# Designing a minibinder against a PVC-group transposase DDE domain protein

The chemical problem at this site was one of mixed character. The target offered a surface rich in arginine and lysine, broken up by greasy patches and by stretches of backbone able to hydrogen bond. A binder therefore had to answer positive charge and cover nonpolar surface within the same small footprint.

The target was a transposase DDE domain-containing protein from the PVC group, and the sequence shown may be only one domain of it. The binder was a 66-residue minibinder. Every structure and every effect on binding described here is a plausible guess from a structure prediction model, and nothing was measured.

Target sequence: MLPTRPRCFLDVYYTSTIKEKDSSMGNPILKRNALVKKLGQCSEFVRGSISSVCATCNRAHCICKRKPSRRAYRLTYKDSQQKTRIVYVPRSRLPRIRKMIANYARLRKLIEQLVETNIEVFKEEARR

Starting binder sequence: GSAAMDRLYRLQARLLNRAFHIDSEEEVMRMLRRNLRRLRRQGASEEMIINFMAFMEAVREMFEDD

Predicted complex (target, then binder):
Amino acid sequence: MLPTRPRCFLDVYYTSTIKEKDSSMGNPILKRNALVKKLGQCSEFVRGSISSVCATCNRAHCICKRKPSRRAYRLTYKDSQQKTRIVYVPRSRLPRIRKMIANYARLRKLIEQLVETNIEVFKEEARR
Amino acid sequence: GSAAMDRLYRLQARLLNRAFHIDSEEEVMRMLRRNLRRLRRQGASEEMIINFMAFMEAVREMFEDD
């Protein structure tokens, strides 16, 4: 069941739940279930960075003094073998790729919150 | 693997530089398609081909959005 409109969990967390109103009594299992549901809504993400270079001299800071050159945009990422890869990004796709990079940062924070919540579950079980 | 990808990146840099000196998007794209065909004939991996196709799209849009 794919989400129809992906929304990164951290945005929801910052805008609606950073307040302590869920608060002193929150059931950590219910909190975990809510976090897992939000995780399923964040499906488009990329771990990488965007940089640009001068298309002519291939440098981030262009040394071609005669005239401004076009900028070439590249996504740099690690493949499954941890090797650095580069792919050129058409300008029309930049907004989507940048959103996907931001979504990865949000996904990481969601995972951090799930880790913390699972520790809460463990501690609650240890009290019993 | 890694050496082949490095050669691809250097090829892309050279082609991008050459494309900057050609005033015709049509001629640039013909040059890129010839190089794509050459890569396929030489047995370039699927990863290399997909990467080069993204490069071709990026170059075309640089001429359109100038």

In the starting model, helices 1 and 3 of the binder made the contacts. On helix 1, Y9 hydrogen bonded to the backbone of the target's I86, Q12 packed against Y88, L16 against A55, and N17 held the backbone of T56. On helix 3, E47 paired with the target's R85 and E57 with R93, while E61 hydrogen bonded around R91 and S92. Each step below changed the best design so far, called the incumbent.

## Step 1: F to Y at position 20, E to M at position 57, A to W at position 58

The binder was altered by F to Y at position 20, E to M at position 57 and A to W at position 58. Its grip on the target was predicted to be greatly loosened. F20, on helix 1, had only grazed the target's T56, K67 and R70. On helix 3, E57 had packed against P90 and formed a salt bridge with R93, and A58 had sat against Y88 and P90. The model could not place the new binder with confidence, so its contacts are unknown. M carries no charge to pair with R93, which probably hurt, but the three changes were not separated. The starting design remained the incumbent.

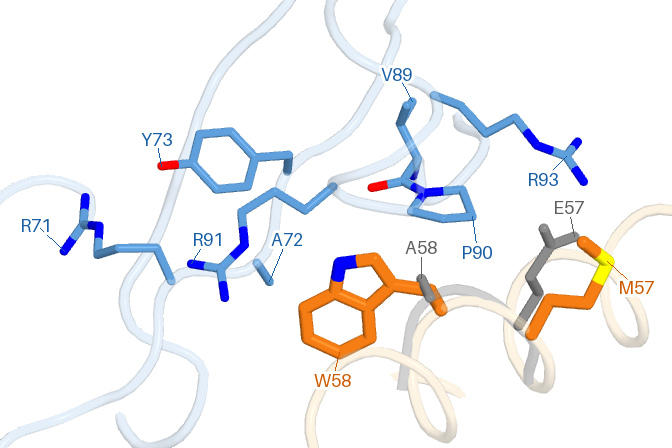
E to M at position 57 and A to W at position 58, near the target's P90 and R93, with old side chains in gray, new ones in orange and target residues in blue. The close-ups each come from a single predicted structure, whose polar contacts are dashed; a bond that most other predictions lack is treated as absent in the text.

## Step 2: Q to L at position 12, N to Q at position 51

Introduced into this binder, Q to L at position 12 with N to Q at position 51 was predicted to be a severe setback for binding. Q12 on helix 1 had packed on the target's Y88. N51 on helix 3 had used its side chain to hydrogen bond to the backbone of I86. No trustworthy placement came back for the pair. Q is longer than N, so the bond to I86 may not have survived, though this step alone could not say which change mattered. The incumbent was unchanged.

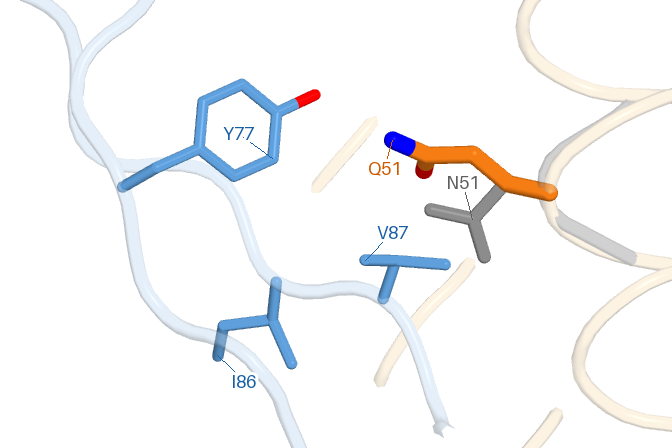
N to Q at position 51, laid onto the earlier design's pose, near the target's I86 and V87.

## Step 3: Y to R at position 9, E to Q at position 47

As a result of Y to R at position 9 and E to Q at position 47, much affinity toward the target was predicted to be lost. Y9 on helix 1 had packed on the target's I86 and hydrogen bonded to its backbone, and E47 on helix 3 had paired with R85. The model gave no reliable pose for the variant. One change added a positive charge to the binder and the other removed a negative one, a likely poor match for a basic surface. Their shares of the loss remained unknown, and the incumbent stayed.

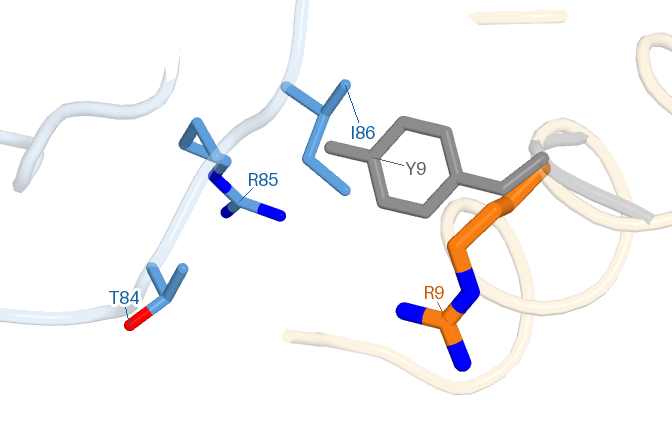
Y to R at position 9, laid onto the earlier design's pose, near the target's R85 and I86.

## Step 4: Q to L at position 12, N to D at position 51, A to L at position 54

What the variant with Q to L at position 12, N to D at position 51 and A to L at position 54 did to binding, relative to the incumbent, was predicted to be essentially nothing. L12 packed on the target's Y88 just as Q12 had. D51 gave up the hydrogen bond to the backbone of I86 and only brushed I86 and V87. On helix 3, A54 had lightly touched V87, Y88 and P90, whereas L54 packed on P90 and R93. Y9 also gained packing on Y88. The added nonpolar contact may have offset the lost hydrogen bond. None of the changes was carried forward.

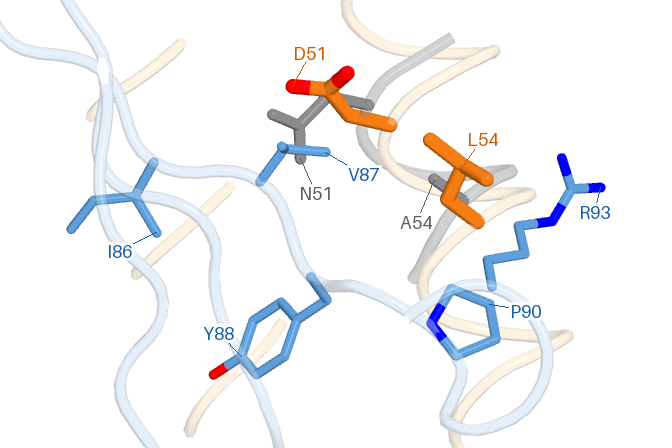
A to L at position 54 and N to D at position 51, near the target's I86, V87, P90 and R93.

## Step 5: F to G at position 20, E to V at position 61, D to R at position 66

With F to G at position 20, E to V at position 61 and D to R at position 66 engineered into this binder, the target was predicted to find it a far looser partner. F20 had made only light contact. E61, on helix 3, had packed on the target's P90 and S92 and hydrogen bonded to S92 and to the backbone of R91 and S92. D66, in the loop at the chain's end, had paired with R70. The variant's pose was too uncertain to read. R66 would have set positive charge against positive R70, a plausible part of the loss, but the changes came together. The incumbent stood.

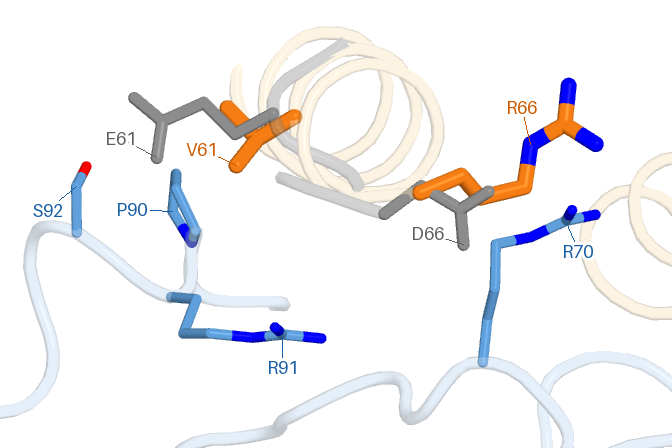
E to V at position 61 and D to R at position 66, near the target's R70, R91 and S92.

## Step 6: S to Y at position 2, A to V at position 54, E to I at position 61

The binder was altered by S to Y at position 2, A to V at position 54 and E to I at position 61. Its predicted grip on the target was greatly loosened. S2, at the start of helix 1, had packed on the target's K83, and A54 had made light contact with V87, Y88 and P90. E61 had held S92 and the backbone of R91 and S92. After the changes, the binder could not be positioned confidently. The side chain of I cannot hydrogen bond, so the loss of E61 probably contributed, without being isolated. The incumbent was kept.

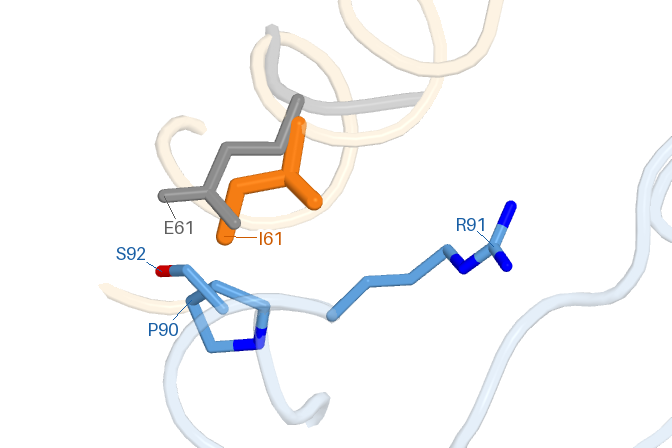
E to I at position 61, laid onto the earlier design's pose, near the target's P90, R91 and S92.

## Step 7: Q to A at position 12, E to Y at position 57

Introduced into this binder, Q to A at position 12 with E to Y at position 57 was predicted to be a severe setback for binding. Q12 had packed on the target's Y88, while E57 had packed on P90 and paired with R93. The resulting pose was not dependable. Y could in principle still cover P90, but it has no negative charge for R93, a likely cost. The smaller A at position 12 may also have mattered. The incumbent did not change.

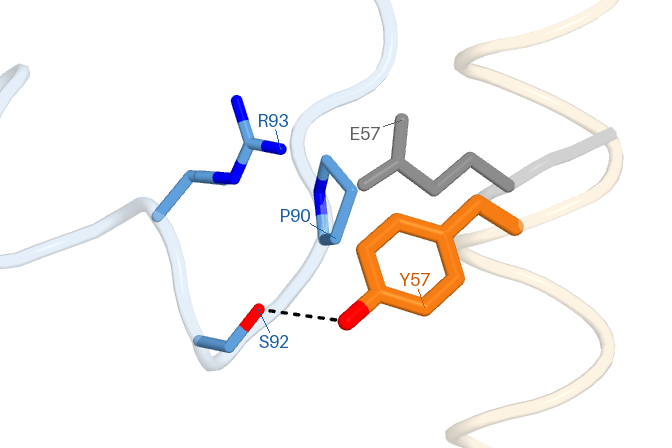
E to Y at position 57, near the target's P90, S92 and R93.

## Step 8: F to Y at position 20, E to F at position 61, D to E at position 65

As a result of F to Y at position 20, E to F at position 61 and D to E at position 65, much affinity toward the target was predicted to be lost. F20 had grazed the target's T56, K67 and R70, and D65, in the end loop, had only touched R91. E61 had the most to lose, with its packing on P90 and S92 and its hydrogen bonds around R91 and S92. The model settled on no clear pose. F offers neither charge nor hydrogen bonds, which probably counted against it at position 61. The starting design was still the incumbent.

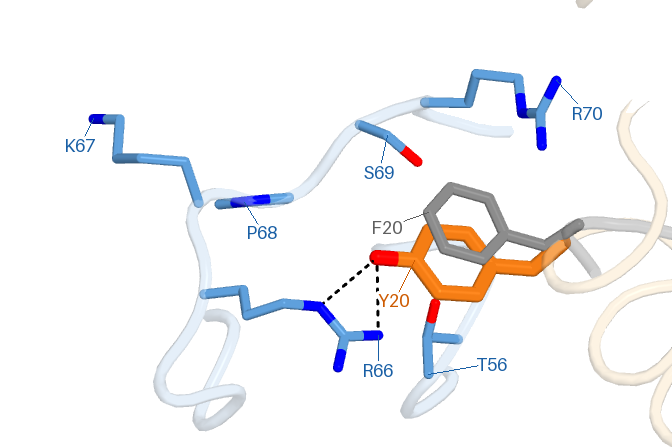
F to Y at position 20, near the target's T56, K67 and R70.

## Step 9: F to M at position 20, A to G at position 44, N to D at position 51

What the variant with F to M at position 20, A to G at position 44 and N to D at position 51 did to binding, relative to the incumbent, was predicted to be an improvement. M20 packed on the target's A55, T56 and R70, where F20 had made only light contact. Position 44, in a loop, had no steady target contact before or after. D51 lost the hydrogen bond to the backbone of I86 and merely touched R85 and V87. Y9 exchanged its own bond to that backbone for a hydrogen bond to R74, and packed on R74 and Y88. The flexible, nonpolar M probably helped, but the gain belongs to the set. M20, G44 and D51 were all carried into the new incumbent.

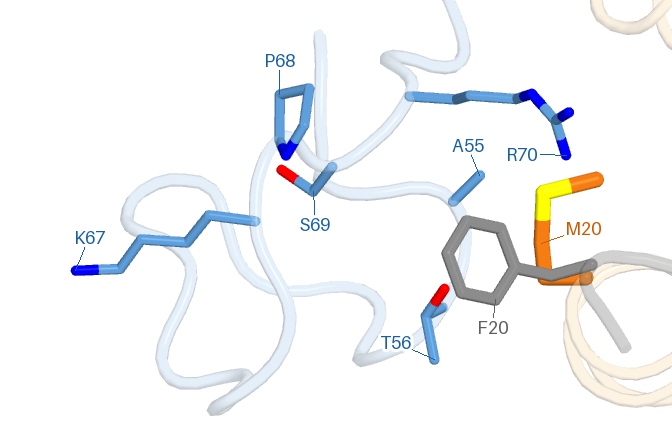
F to M at position 20, near the target's A55, T56 and R70.

## Step 10: E to Y at position 57, E to D at position 61

With E to Y at position 57 and E to D at position 61 engineered into this binder, the target was predicted to find it a far looser partner. Here the contacts could be read. Y57 kept its packing on the target's P90 but lost the salt bridge with R93. D61 still hydrogen bonded with R91 but lost its contacts with S92 and P90. Farther away, Y9 lost its packing on R74 and Y88, and N17 its bond to the backbone of T56. D is shorter than E, which may explain the lost reach to S92. The incumbent from step 9 stayed.

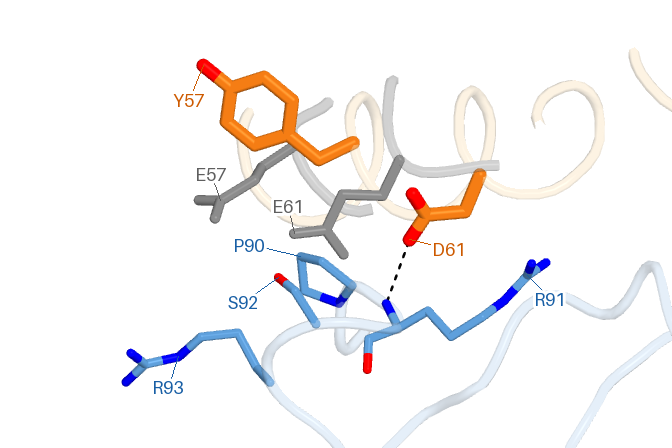
E to D at position 61 and E to Y at position 57, near the target's P90, R91, S92 and R93.

## Step 11: M to V at position 5, L to A at position 16, E to I at position 57

The binder was altered by M to V at position 5, L to A at position 16 and E to I at position 57. Its grip on the target was predicted to be greatly loosened. On helix 1, M5 had packed on the target's R85 and L16 on A55 and Y88. E57 had again covered P90 and paired with R93. No pose could be trusted afterwards. V and A are smaller than the residues they replaced and probably covered less surface, while I57 lacked the charge for R93. The causes stayed entangled, and the incumbent was retained.

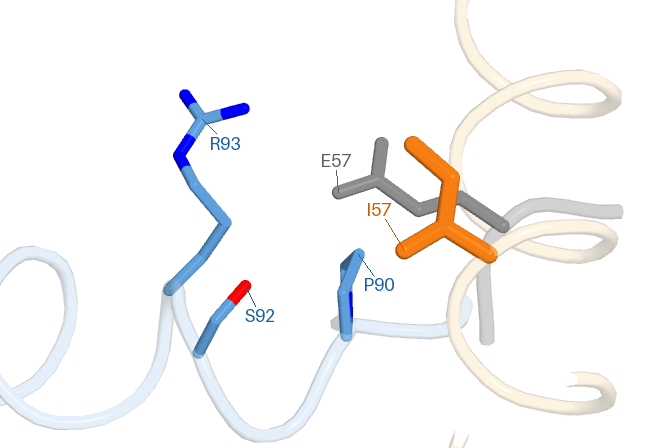
E to I at position 57, near the target's P90, S92 and R93.

## Step 12: Q to L at position 12, A to L at position 54

Introduced into this binder, Q to L at position 12 with A to L at position 54 was predicted to be an improvement for binding. L12 packed on the target's Y88, as Q12 had. A54 had only touched Y88 and P90, whereas L54 packed on P90 and R93. The larger nonpolar side chain at position 54 is a reasonable source of the gain, though the two changes were not tested apart. Both joined M20, G44 and D51 in the new incumbent.

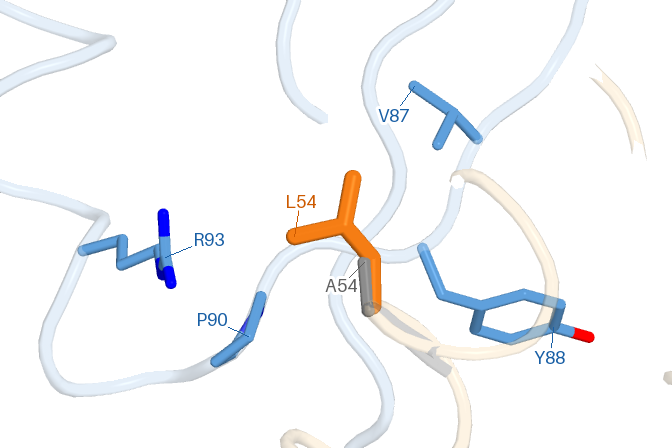
A to L at position 54, near the target's V87, Y88, P90 and R93.

## Step 13: M to F at position 20, E to D at position 47, F to Y at position 63

As a result of M to F at position 20, E to D at position 47 and F to Y at position 63, much affinity toward the target was predicted to be lost. F20 kept the packing on the target's A55 and R70 but lost T56. D47 preserved the salt bridge with R85. On helix 3, F63 had packed on R70, and Y63 only skimmed it. These modest contact losses do not fully explain so large a drop. The incumbent from step 12 remained.

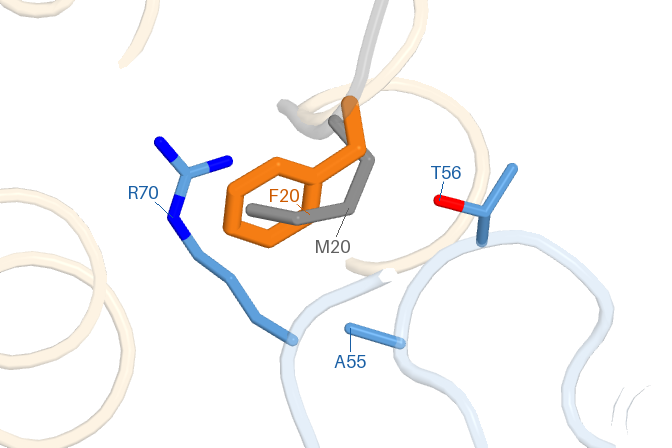
M to F at position 20, near the target's A55, T56 and R70.

## Step 14: M to L at position 5, L to F at position 12

What the variant with M to L at position 5 and L to F at position 12 did to binding, relative to the incumbent, was predicted to be a plain reduction. L5 still packed on the target's R85, and F12 still packed on Y88. Nearby, D51 gained a salt bridge with R85 and lost packing on V87. The contacts do not account for the result, so neither change can be blamed. The incumbent held.

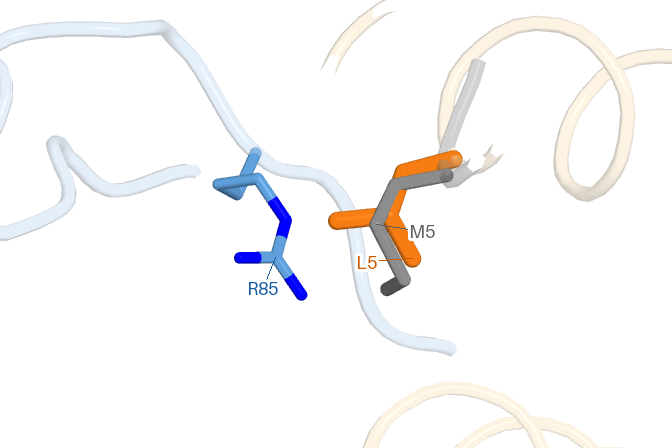
M to L at position 5, near the target's R85.

## Step 15: L to K at position 12, A to P at position 13, R to K at position 40

With L to K at position 12, A to P at position 13 and R to K at position 40 engineered into this binder, the target was predicted to find it a tighter partner. K12 still packed on the target's Y88, plausibly through its long hydrocarbon chain. P13 packed on N58, where A13 had only touched Y88. Position 40, on helix 2, made no steady contact either way. Y9 lost its contacts with R74, and E47 its salt bridge with R85, so the contacts alone do not settle where the gain came from. K12, P13 and K40 entered the new incumbent.

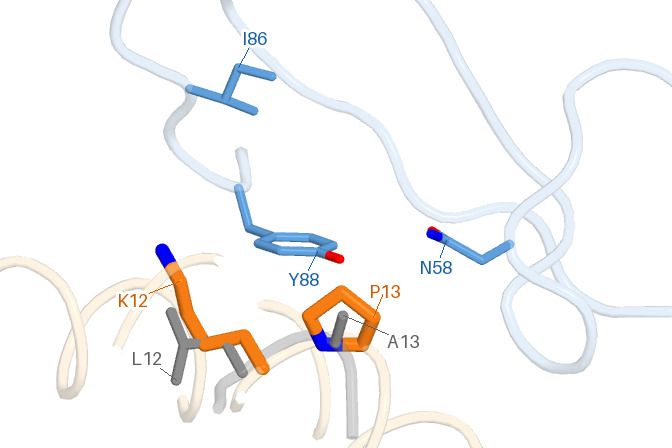
L to K at position 12 and A to P at position 13, near the target's N58, I86 and Y88.

## Step 16: D to H at position 6, F to Y at position 63, D to N at position 66

The binder was altered by D to H at position 6, F to Y at position 63 and D to N at position 66. Its predicted grip on the target was kept about as it was. D6 on helix 1 had paired with the target's K83, and H6 made no steady contact. Y63 packed on R70 as F63 had. D66 had barely reached R91, and N66 did not. P13 also lost its packing on N58. Together these losses apparently cost little, perhaps because they lay outside the main contacts. The incumbent from step 15 was kept.

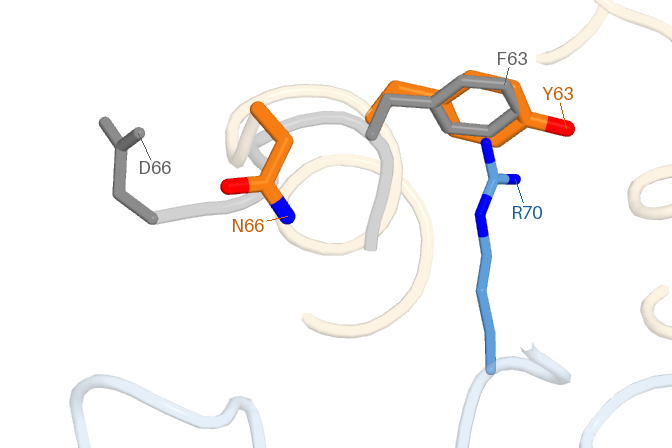
F to Y at position 63 and D to N at position 66, near the target's R70.

## Step 17: L to D at position 16, L to E at position 54

Introduced into this binder, L to D at position 16 with L to E at position 54 was predicted to be a severe setback for binding. L16 had packed on the target's A55 and Y88, and L54 on V87, P90 and R93. The variant had no dependable pose. Both changes put a charge where a nonpolar side chain had covered largely nonpolar surface, a probable penalty even with R93 close by. Their effects were not separated, and the incumbent stayed.

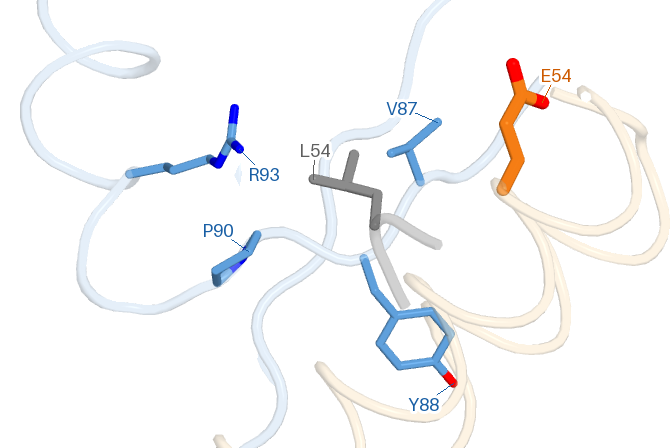
L to E at position 54, laid onto the earlier design's pose, near the target's V87, Y88, P90 and R93.

## Step 18: N to A at position 17, E to R at position 57, D to Q at position 65

As a result of N to A at position 17, E to R at position 57 and D to Q at position 65, much affinity toward the target was predicted to be lost. N17 had hydrogen bonded to the backbone of the target's T56, E57 had paired with R93, and D65 had only touched R91. The model could not settle the new complex. R57 would have faced R93 with like charge, a likely problem, though A17 also lacked the side chain needed to hold T56. The incumbent was not replaced.

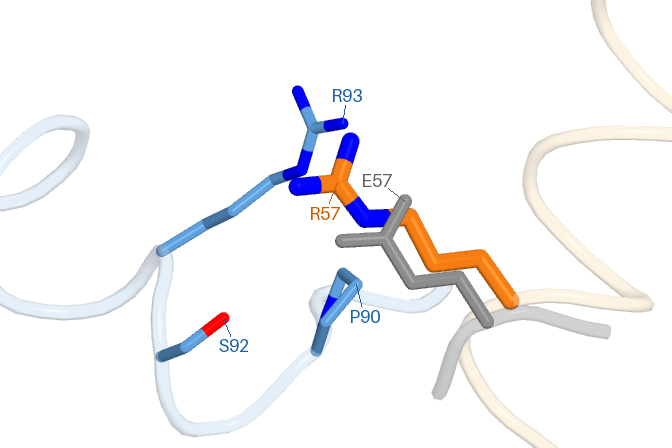
E to R at position 57, laid onto the earlier design's pose, near the target's P90, S92 and R93.

## The best design overall

The variant from step 15 finished as the best design, predicted to bind far better than the start. It carried seven changes: K12, P13, M20, K40, G44, D51 and L54. Its modelled interface was confident.

Final binder sequence: GSAAMDRLYRLKPRLLNRAMHIDSEEEVMRMLRRNLRRLKRQGGSEEMIIDFMLFMEAVREMFEDD

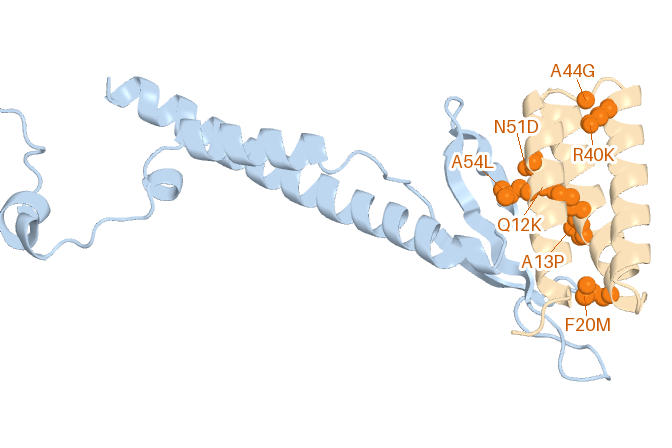
The whole final complex, with the target in pale blue, the binder in pale orange and the side chains that differ from the start as orange spheres.

## What this target wants from a binder

The predictions favored a negative side chain at binder positions 57 and 61. E57 covered the target's P90 and paired with R93, and M, Y, I and R there all appeared in variants predicted to be far worse. E61 held R91 and S92, and V, I, F and even the shorter D fared no better. None of these changes was tested alone, but the pattern was consistent.

Nonpolar side chains were favored between the charges. L16 covered A55 and Y88, L54 covered V87, P90 and R93, and M20 reached A55, T56 and R70. Position 12 needed a chain that could lie on Y88: Q, L and K all served in incumbents, while A and F appeared in weaker variants. N17, which held the backbone of T56, and Y9, which packed on I86, look worth keeping, on the evidence of one combined variant each.

The edge seemed more forgiving. Changing positions 6, 63 and 66 together made little predicted difference, and the best design did without the salt bridge between E47 and R85. The things to avoid were positive charge facing the target's arginines, as with R at positions 57 and 66, and charge in the nonpolar spots at positions 16 and 54. Because every step combined changes, single substitutions would be the clearest next test.